Binding the edge of a beta sheet means pairing with exposed backbone groups and covering a shallow surface while accommodating the charges around it. This site on the Lipid/polyisoprenoid-binding YceI-like domain-containing protein poses such a mixed problem, with glycines, an isoleucine and several glutamates in its strands, and a proline and a tryptophan in an adjoining loop.

Target sequence: MKFTKLLVIGSLFVSSLFAASYNVDKAHTNIGFKVKHMMISNVKGSFSDFKGTFKYDEKNKKLTALNGEIQVASIDTANEKRDKHLREEEIFDVPKYPTITFKMTKMDGDDVYGDFTLKGVTKNIKLEFENGGTITDPWGNERAGFSLEGKIKRADFGLTYNSVLEAGGFAIGEDVKLEIEIEGIKVK

Starting design, a helical minibinder of 87 residues: SEADAILDRKLDRLQRILRLALKKYSKDLKDPTNKEIAKWVKMALAKIADLRKNGTKEEQRRALRMLMNIMREAIPPEELAELEANA

Predicted starting complex, target first:
Amino acid sequence: MKFTKLLVIGSLFVSSLFAASYNVDKAHTNIGFKVKHMMISNVKGSFSDFKGTFKYDEKNKKLTALNGEIQVASIDTANEKRDKHLREEEIFDVPKYPTITFKMTKMDGDDVYGDFTLKGVTKNIKLEFENGGTITDPWGNERAGFSLEGKIKRADFGLTYNSVLEAGGFAIGEDVKLEIEIEGIKVK
Amino acid sequence: SEADAILDRKLDRLQRILRLALKKYSKDLKDPTNKEIAKWVKMALAKIADLRKNGTKEEQRRALRMLMNIMREAIPPEELAELEANA
Repeated sequence: MKFTKLLVIGSLFVSSLFAASYNVDKAHTNIGFKVKHMMISNVKGSFSDFKGTFKYDEKNKKLTALNGEIQVASIDTANEKRDKHLREEEIFDVPKYPTITFKMTKMDGDDVYGDFTLKGVTKNIKLEFENGGTITDPWGNERAGFSLEGKIKRADFGLTYNSVLEAGGFAIGEDVKLEIEIEGIKVK
Repeated sequence: SEADAILDRKLDRLQRILRLALKKYSKDLKDPTNKEIAKWVKMALAKIADLRKNGTKEEQRRALRMLMNIMREAIPPEELAELEANA
């Protein structure tokens, strides 16, 4: 039956087609964070060694999957002494917990939820999504971009190091702001 | 706002550079590199025009960044410098 086949094809065509897979492009992605230092300034940092994938529905301007893995050893706060200390047992303990991971569980409006694992502790966190859209490059690649922002509490992940015992001079903020800019290249 | 005005000026300049690039690389489309650059430049100009009409400021800002990065990778530095000087 021609009409029945056309209806089935049309229904399948509409219902399945708009989430394409992308690999994160390290060269155009920034995994950033900031935390208050001494209650008056922010320490900014980033991670330079990571990988990830996402699925992006261009029609609806939404993610349907996002997975990432960060090498904690690649932490860079623009201070080598601080970065070395951050890798040590009393803070990140890189030998024991070499990675931070994120696995998206759902998206609701502009909120991306996912399982965030840091220092062996997994919590479902919310990240605010801002769509950047897609662009084709002259080499035939399709690129997609977006940003994510969120906040975590250090104590929730066992990051309890703080020098509050010094004469009020060292208070590391409890909230860590996540500032993430992602660009990916579509898998062919 | 001042940030929006800066964005608009940057998009204006990018469009001027891309129009010059289109003129330059359309002169010899038998060269396959020129053909692909000219094709991409047409798409980039259409994308900017669409986003300026229909897109958010954040979408425009992201497109500016992405298109600038692609242009710097696709066009030889000396040729890009010439286009930028004449834009």

All structures and binding outcomes here are computed, and none has been checked by experiment.

## Trial 1: Glu73Asp

Binder Glu73, on helix 3, rests against target Trp139. According to the structural model, Glu73Asp decreases binding, so the starting design remains the running best. The variant cannot be placed reliably, though a shorter side chain may simply fail to reach the tryptophan.

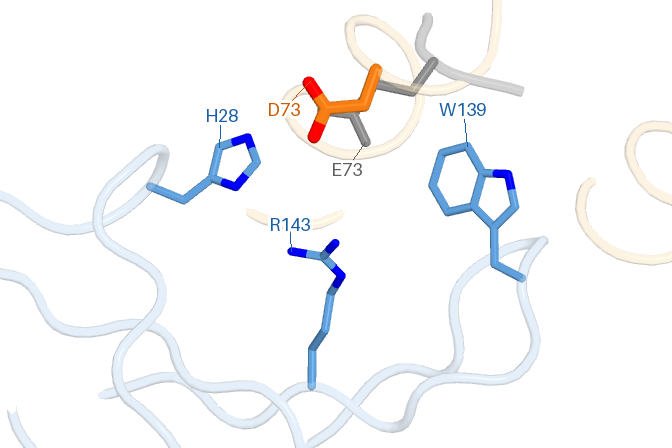
Glu73Asp, with the old side chain gray, the new one orange, and target His28, Trp139 and Arg143 blue. Each close-up shows one of several predicted models, with close polar atoms joined by dashes; only those that persist from model to model count as bonds in the text.

## Trial 2: Trp40Phe

Binder Trp40, on helix 2, hydrogen-bonds to the backbone of target Thr136 and lies against Asp137 and Pro138. Trp40Phe brings a large predicted loss in affinity and is dropped. No dependable bound structure emerges. Phenylalanine lacks the indole NH and has less surface, and either could matter.

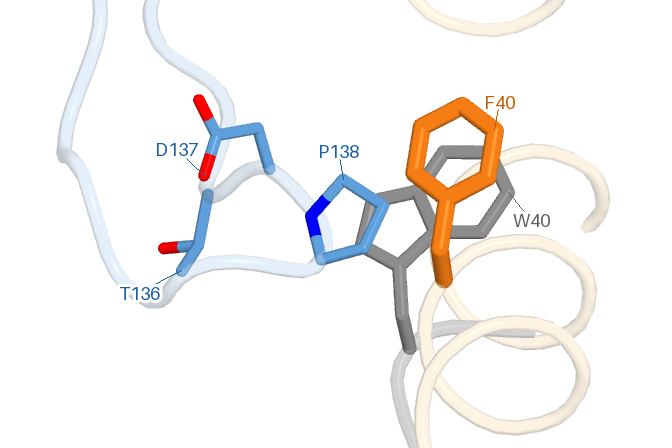
Trp40Phe beside target Thr136, Asp137 and Pro138.

## Trial 3: Arg62Phe

Binder Arg62, on helix 3, touches target Gly132 and Phe146, hydrogen-bonds to the latter's backbone and forms a salt bridge with Glu181. In the Arg62Phe variant, predicted recognition is far better, making it the running best. The ring covers target Gly132, Gly145 and Phe146. Glycines leave the sheet's backbone exposed, which probably suits a flat aromatic face.

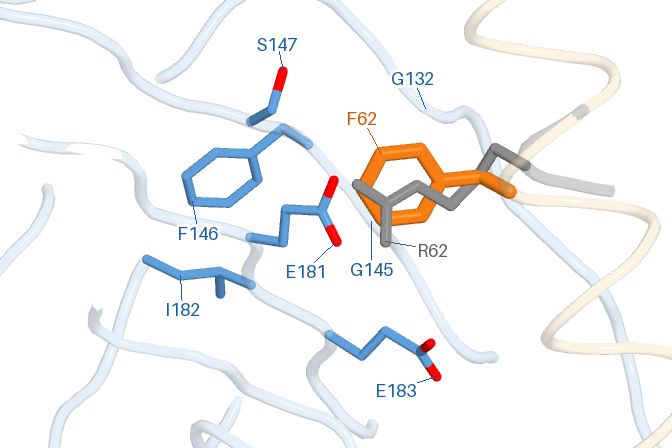
Arg62Phe with target Gly132, Gly145, Phe146 and Glu181.

## Trial 4: Met66Ser

One helical turn along, binder Met66 contacts target Ile135 and Glu183. When Met66Ser is introduced, the modelled complex is tighter, and the change is kept. Serine hydrogen-bonds to Glu183, while binder Phe62 leaves target Phe146 and gains Gly133, Ile135 and Ala144. The smaller neighbor may give the ring room to settle.

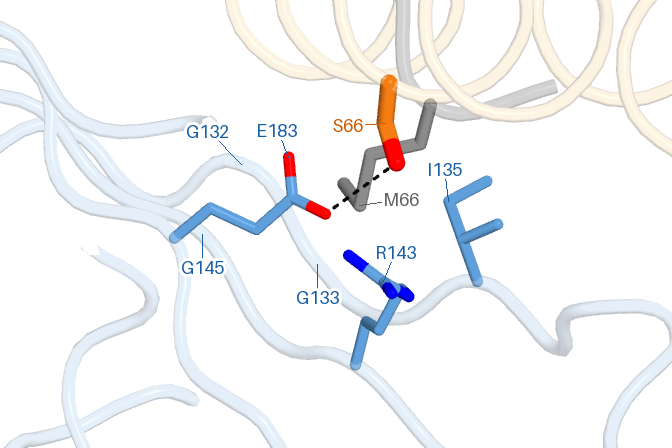
Met66Ser near target Gly133, Ile135 and Glu183.

## Trial 5: Glu59Ser

Binder Glu59, on helix 3, forms a salt bridge with target Lys61, hydrogen-bonds to Asn131 and touches Gly132. In the model, Glu59Ser leaves binding essentially unaffected and is not kept. Serine only grazes Asn131 and Gly132, suggesting that the glutamate's interactions bring little net benefit.

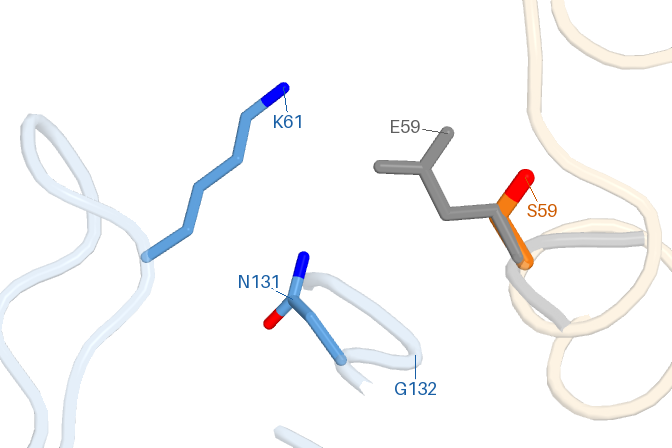
Glu59Ser with target Lys61, Asn131 and Gly132.

## Trial 6: Glu73Arg

In the running best, binder Glu73 hydrogen-bonds to target His28 as well as touching Trp139. Glu73Arg shows no appreciable change in computed affinity, and glutamate stays. Arginine retains the tryptophan contact but approaches the like charge of target Arg143, while binder Met43 meets target Thr136. Taken with Glu73Asp, this suggests that reach matters more than charge.

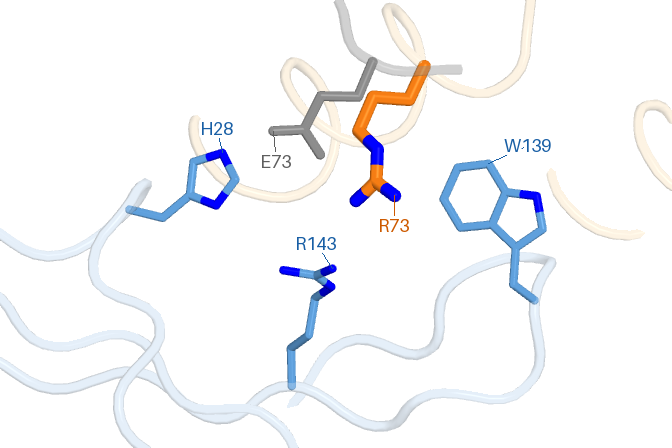
Glu73Arg beside target His28, Trp139 and Arg143.

## Trial 7: Lys47Leu

Binder Lys47, on helix 2, hydrogen-bonds to the backbone of target Thr134 and leans on Ile135. In the Lys47Leu variant, predicted recognition is far poorer, so lysine stays. Leucine still touches Ile135 but cannot donate the hydrogen bond, the likely cause of the loss. Binder Glu59 also loses its hold on target Asn131 and Gly132.

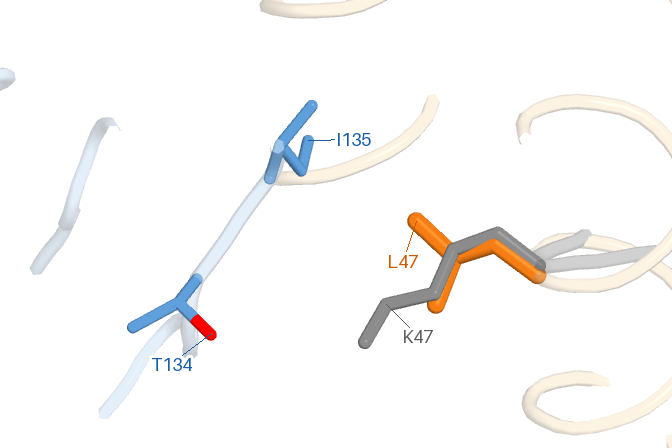
Lys47Leu with target Thr134 and Ile135.

## Trial 8: Phe62Tyr

Binder Phe62 now covers target Gly132, Gly133, Ile135, Ala144, Gly145 and Glu183. With Phe62Tyr, the modelled complex is about as tight, and the running best stands. Tyrosine keeps these contacts, adds Thr134, and hydrogen-bonds to Glu183 and the Gly145 backbone. Those bonds may only repay the cost of stripping water from the hydroxyl.

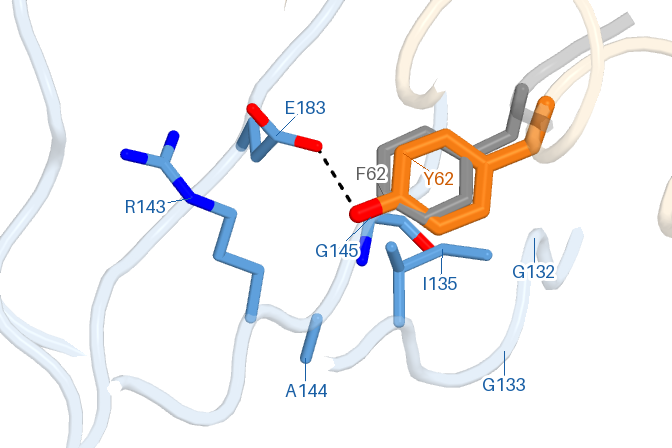
Phe62Tyr among target Gly132, Ile135, Gly145 and Glu183.

## Trial 9: Glu58Ser

Binder Glu58, on helix 3, sits against target Glu130, which is also negative. According to the model, Glu58Ser increases binding, and it joins the running best. Serine still touches Glu130 and hydrogen-bonds to the backbone of target Asn131. Relief of charge repulsion is a likely reason for the gain.

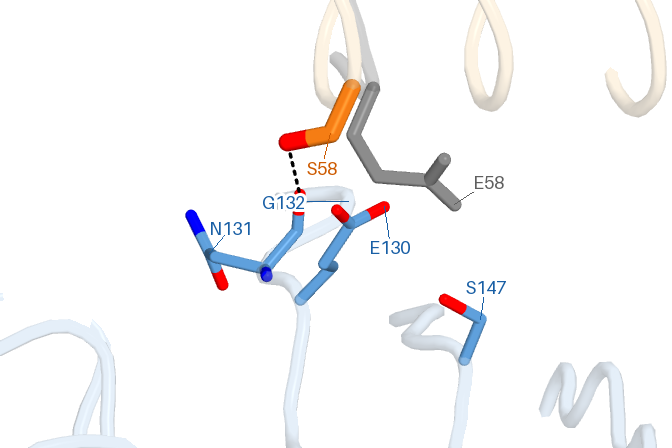
Glu58Ser near target Glu130, Asn131, Gly132 and Ser147.

## Trial 10: Ser58Gly

Ser58Gly removes the binder side chain that meets target Glu130 and Asn131. Predicted affinity is about unchanged, and serine is retained. Glycine makes only glancing contact with these residues and Gly132, which supports the idea that losing the acid matters more than gaining the hydrogen bond.

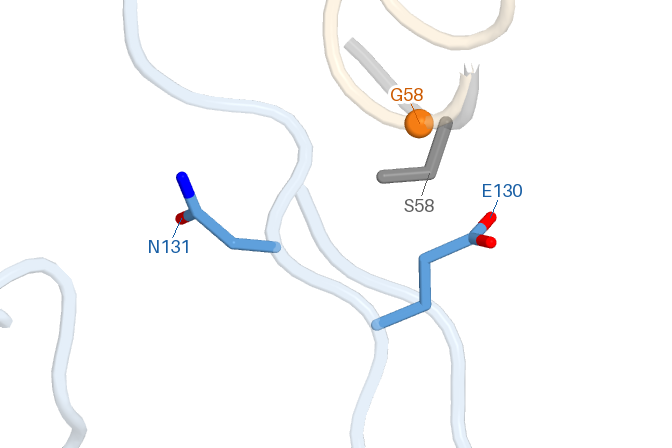
Ser58Gly beside target Glu130 and Asn131.

## Trial 11: Ser66His

Binder Ser66 hydrogen-bonds to target Glu183. In the Ser66His variant, computed recognition is far poorer, and the change is dropped. Histidine also bonds to Glu183 and touches Ile135, but binder Phe62, Arg65 and Asn69 lose their packing against target Glu183, Glu181 and His28, respectively. Its bulk probably disturbs the seating of helix 3.

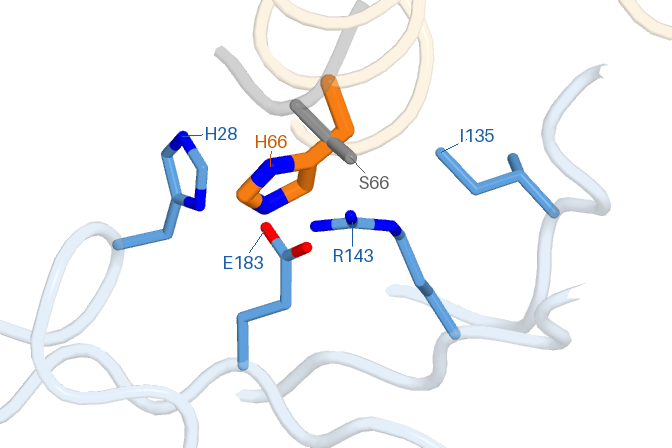
Ser66His with target His28, Ile135, Arg143 and Glu183.

## Trial 12: Ala74Phe

Binder Ala74, on helix 3, touches target Trp139. When Ala74Phe is introduced, the predicted complex is hardly different in strength, so alanine stays. The ring reaches target Pro138 as well as Trp139, and the contacts do not explain why this brings no gain.

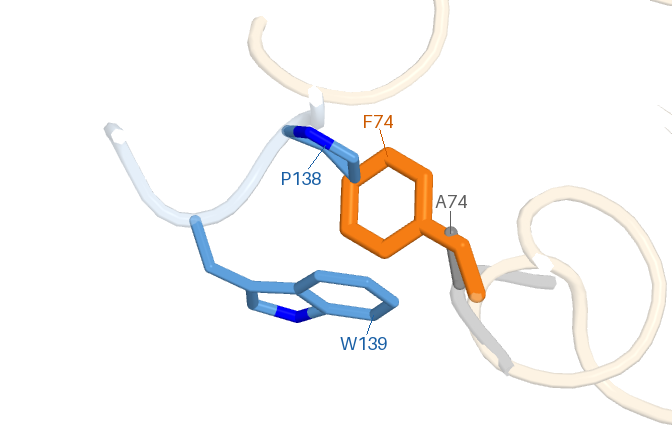
Ala74Phe beside target Pro138 and Trp139.

## Trial 13: Phe62Ile

Phe62Ile replaces the binder ring lying across the target's glycine-rich patch. In the model it decreases binding, and phenylalanine is retained. Isoleucine touches only target Gly132, Gly145 and Phe146. Binder Arg61 replaces Arg65 in the salt bridge to target Glu181, and binder Lys47 loses target Ile135. A branched chain probably covers this flat surface less well than either aromatic ring.

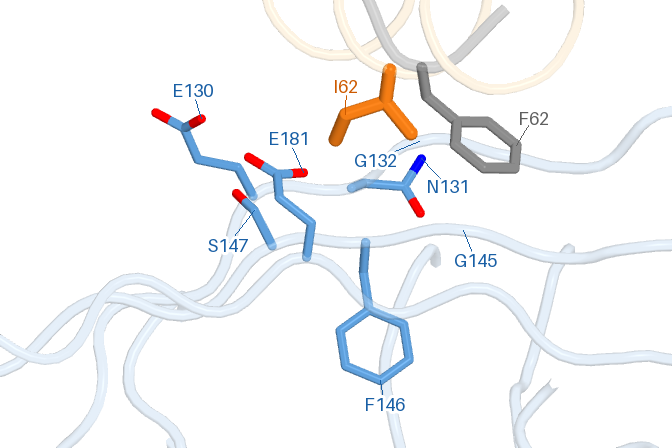
Phe62Ile with target Gly132, Gly145, Phe146 and Glu181.

## Trial 14: Leu22Phe

Binder Leu22, on helix 1, makes no consistent contact with the target. Leu22Phe gives about the same computed affinity and is not carried forward. Phenylalanine also stays clear of the interface, which presumably explains the result.

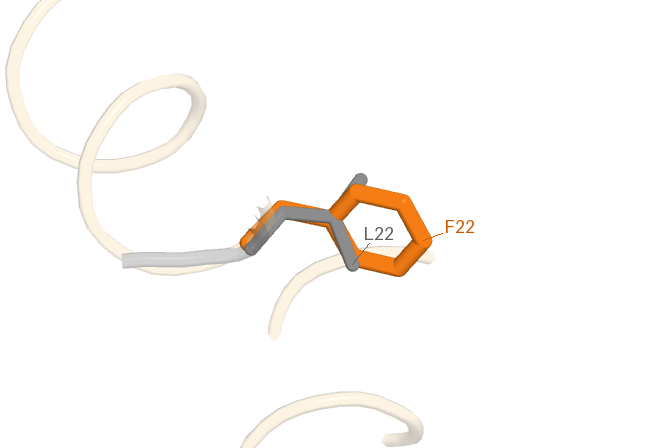
Leu22Phe, with no target residue near enough to draw.

## Trial 15: Leu67Val

Binder Leu67, on helix 3, rests on target Ile135. In the Leu67Val variant, predicted recognition is intact, and the running best stands. Valine scarcely reaches Ile135, and binder Lys47 loses its contact there too, so both contacts appear secondary.

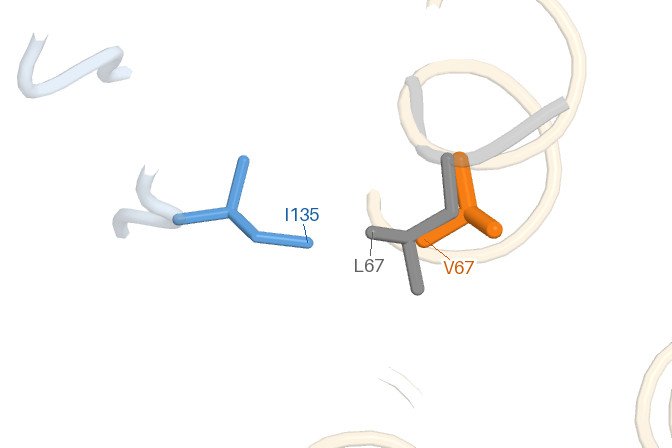
Leu67Val beside target Ile135.

## The overall best

The best design of the series carries Glu58Ser/Arg62Phe/Met66Ser. Its interface is modelled with confidence, and its predicted binding is far better than that of the start.

Final sequence: SEADAILDRKLDRLQRILRLALKKYSKDLKDPTNKEIAKWVKMALAKIADLRKNGTKSEQRFALRSLMNIMREAIPPEELAELEANA

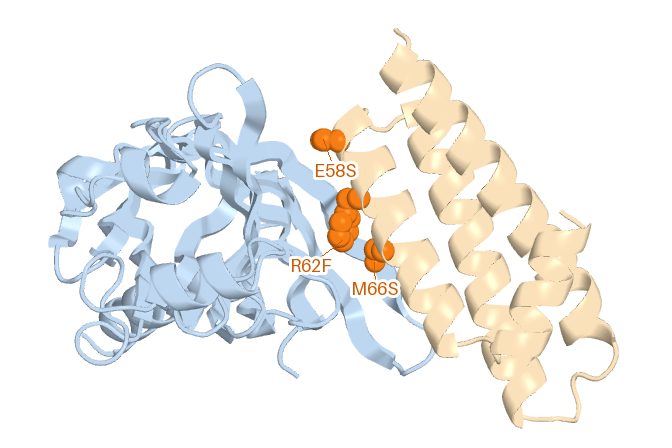
The final complex, with the target pale blue, the binder pale orange and the side chains that differ from the start as orange spheres.

## What this target wants

The predictions favor an aromatic ring, phenylalanine or tyrosine, at binder position 62, spread over target Gly132, Gly133 and Gly145. Beside it they favor a small residue at 66, where serine bonds to target Glu183, and a small uncharged one at 58, facing target Glu130. On binder helix 2 they favor Trp40 and Lys47, whose side chains donate hydrogen bonds to the target backbone at Thr136 and Thr134. Binder position 73 seems to need a long side chain, of either charge, to reach target Trp139.

Binder positions 22, 59, 67 and 74 each tolerate the one substitution tried. The predictions argue against removing either helix 2 donor, placing arginine or isoleucine at 62, adding bulk at 66, leaving an acid at 58, or shortening 73 to aspartate.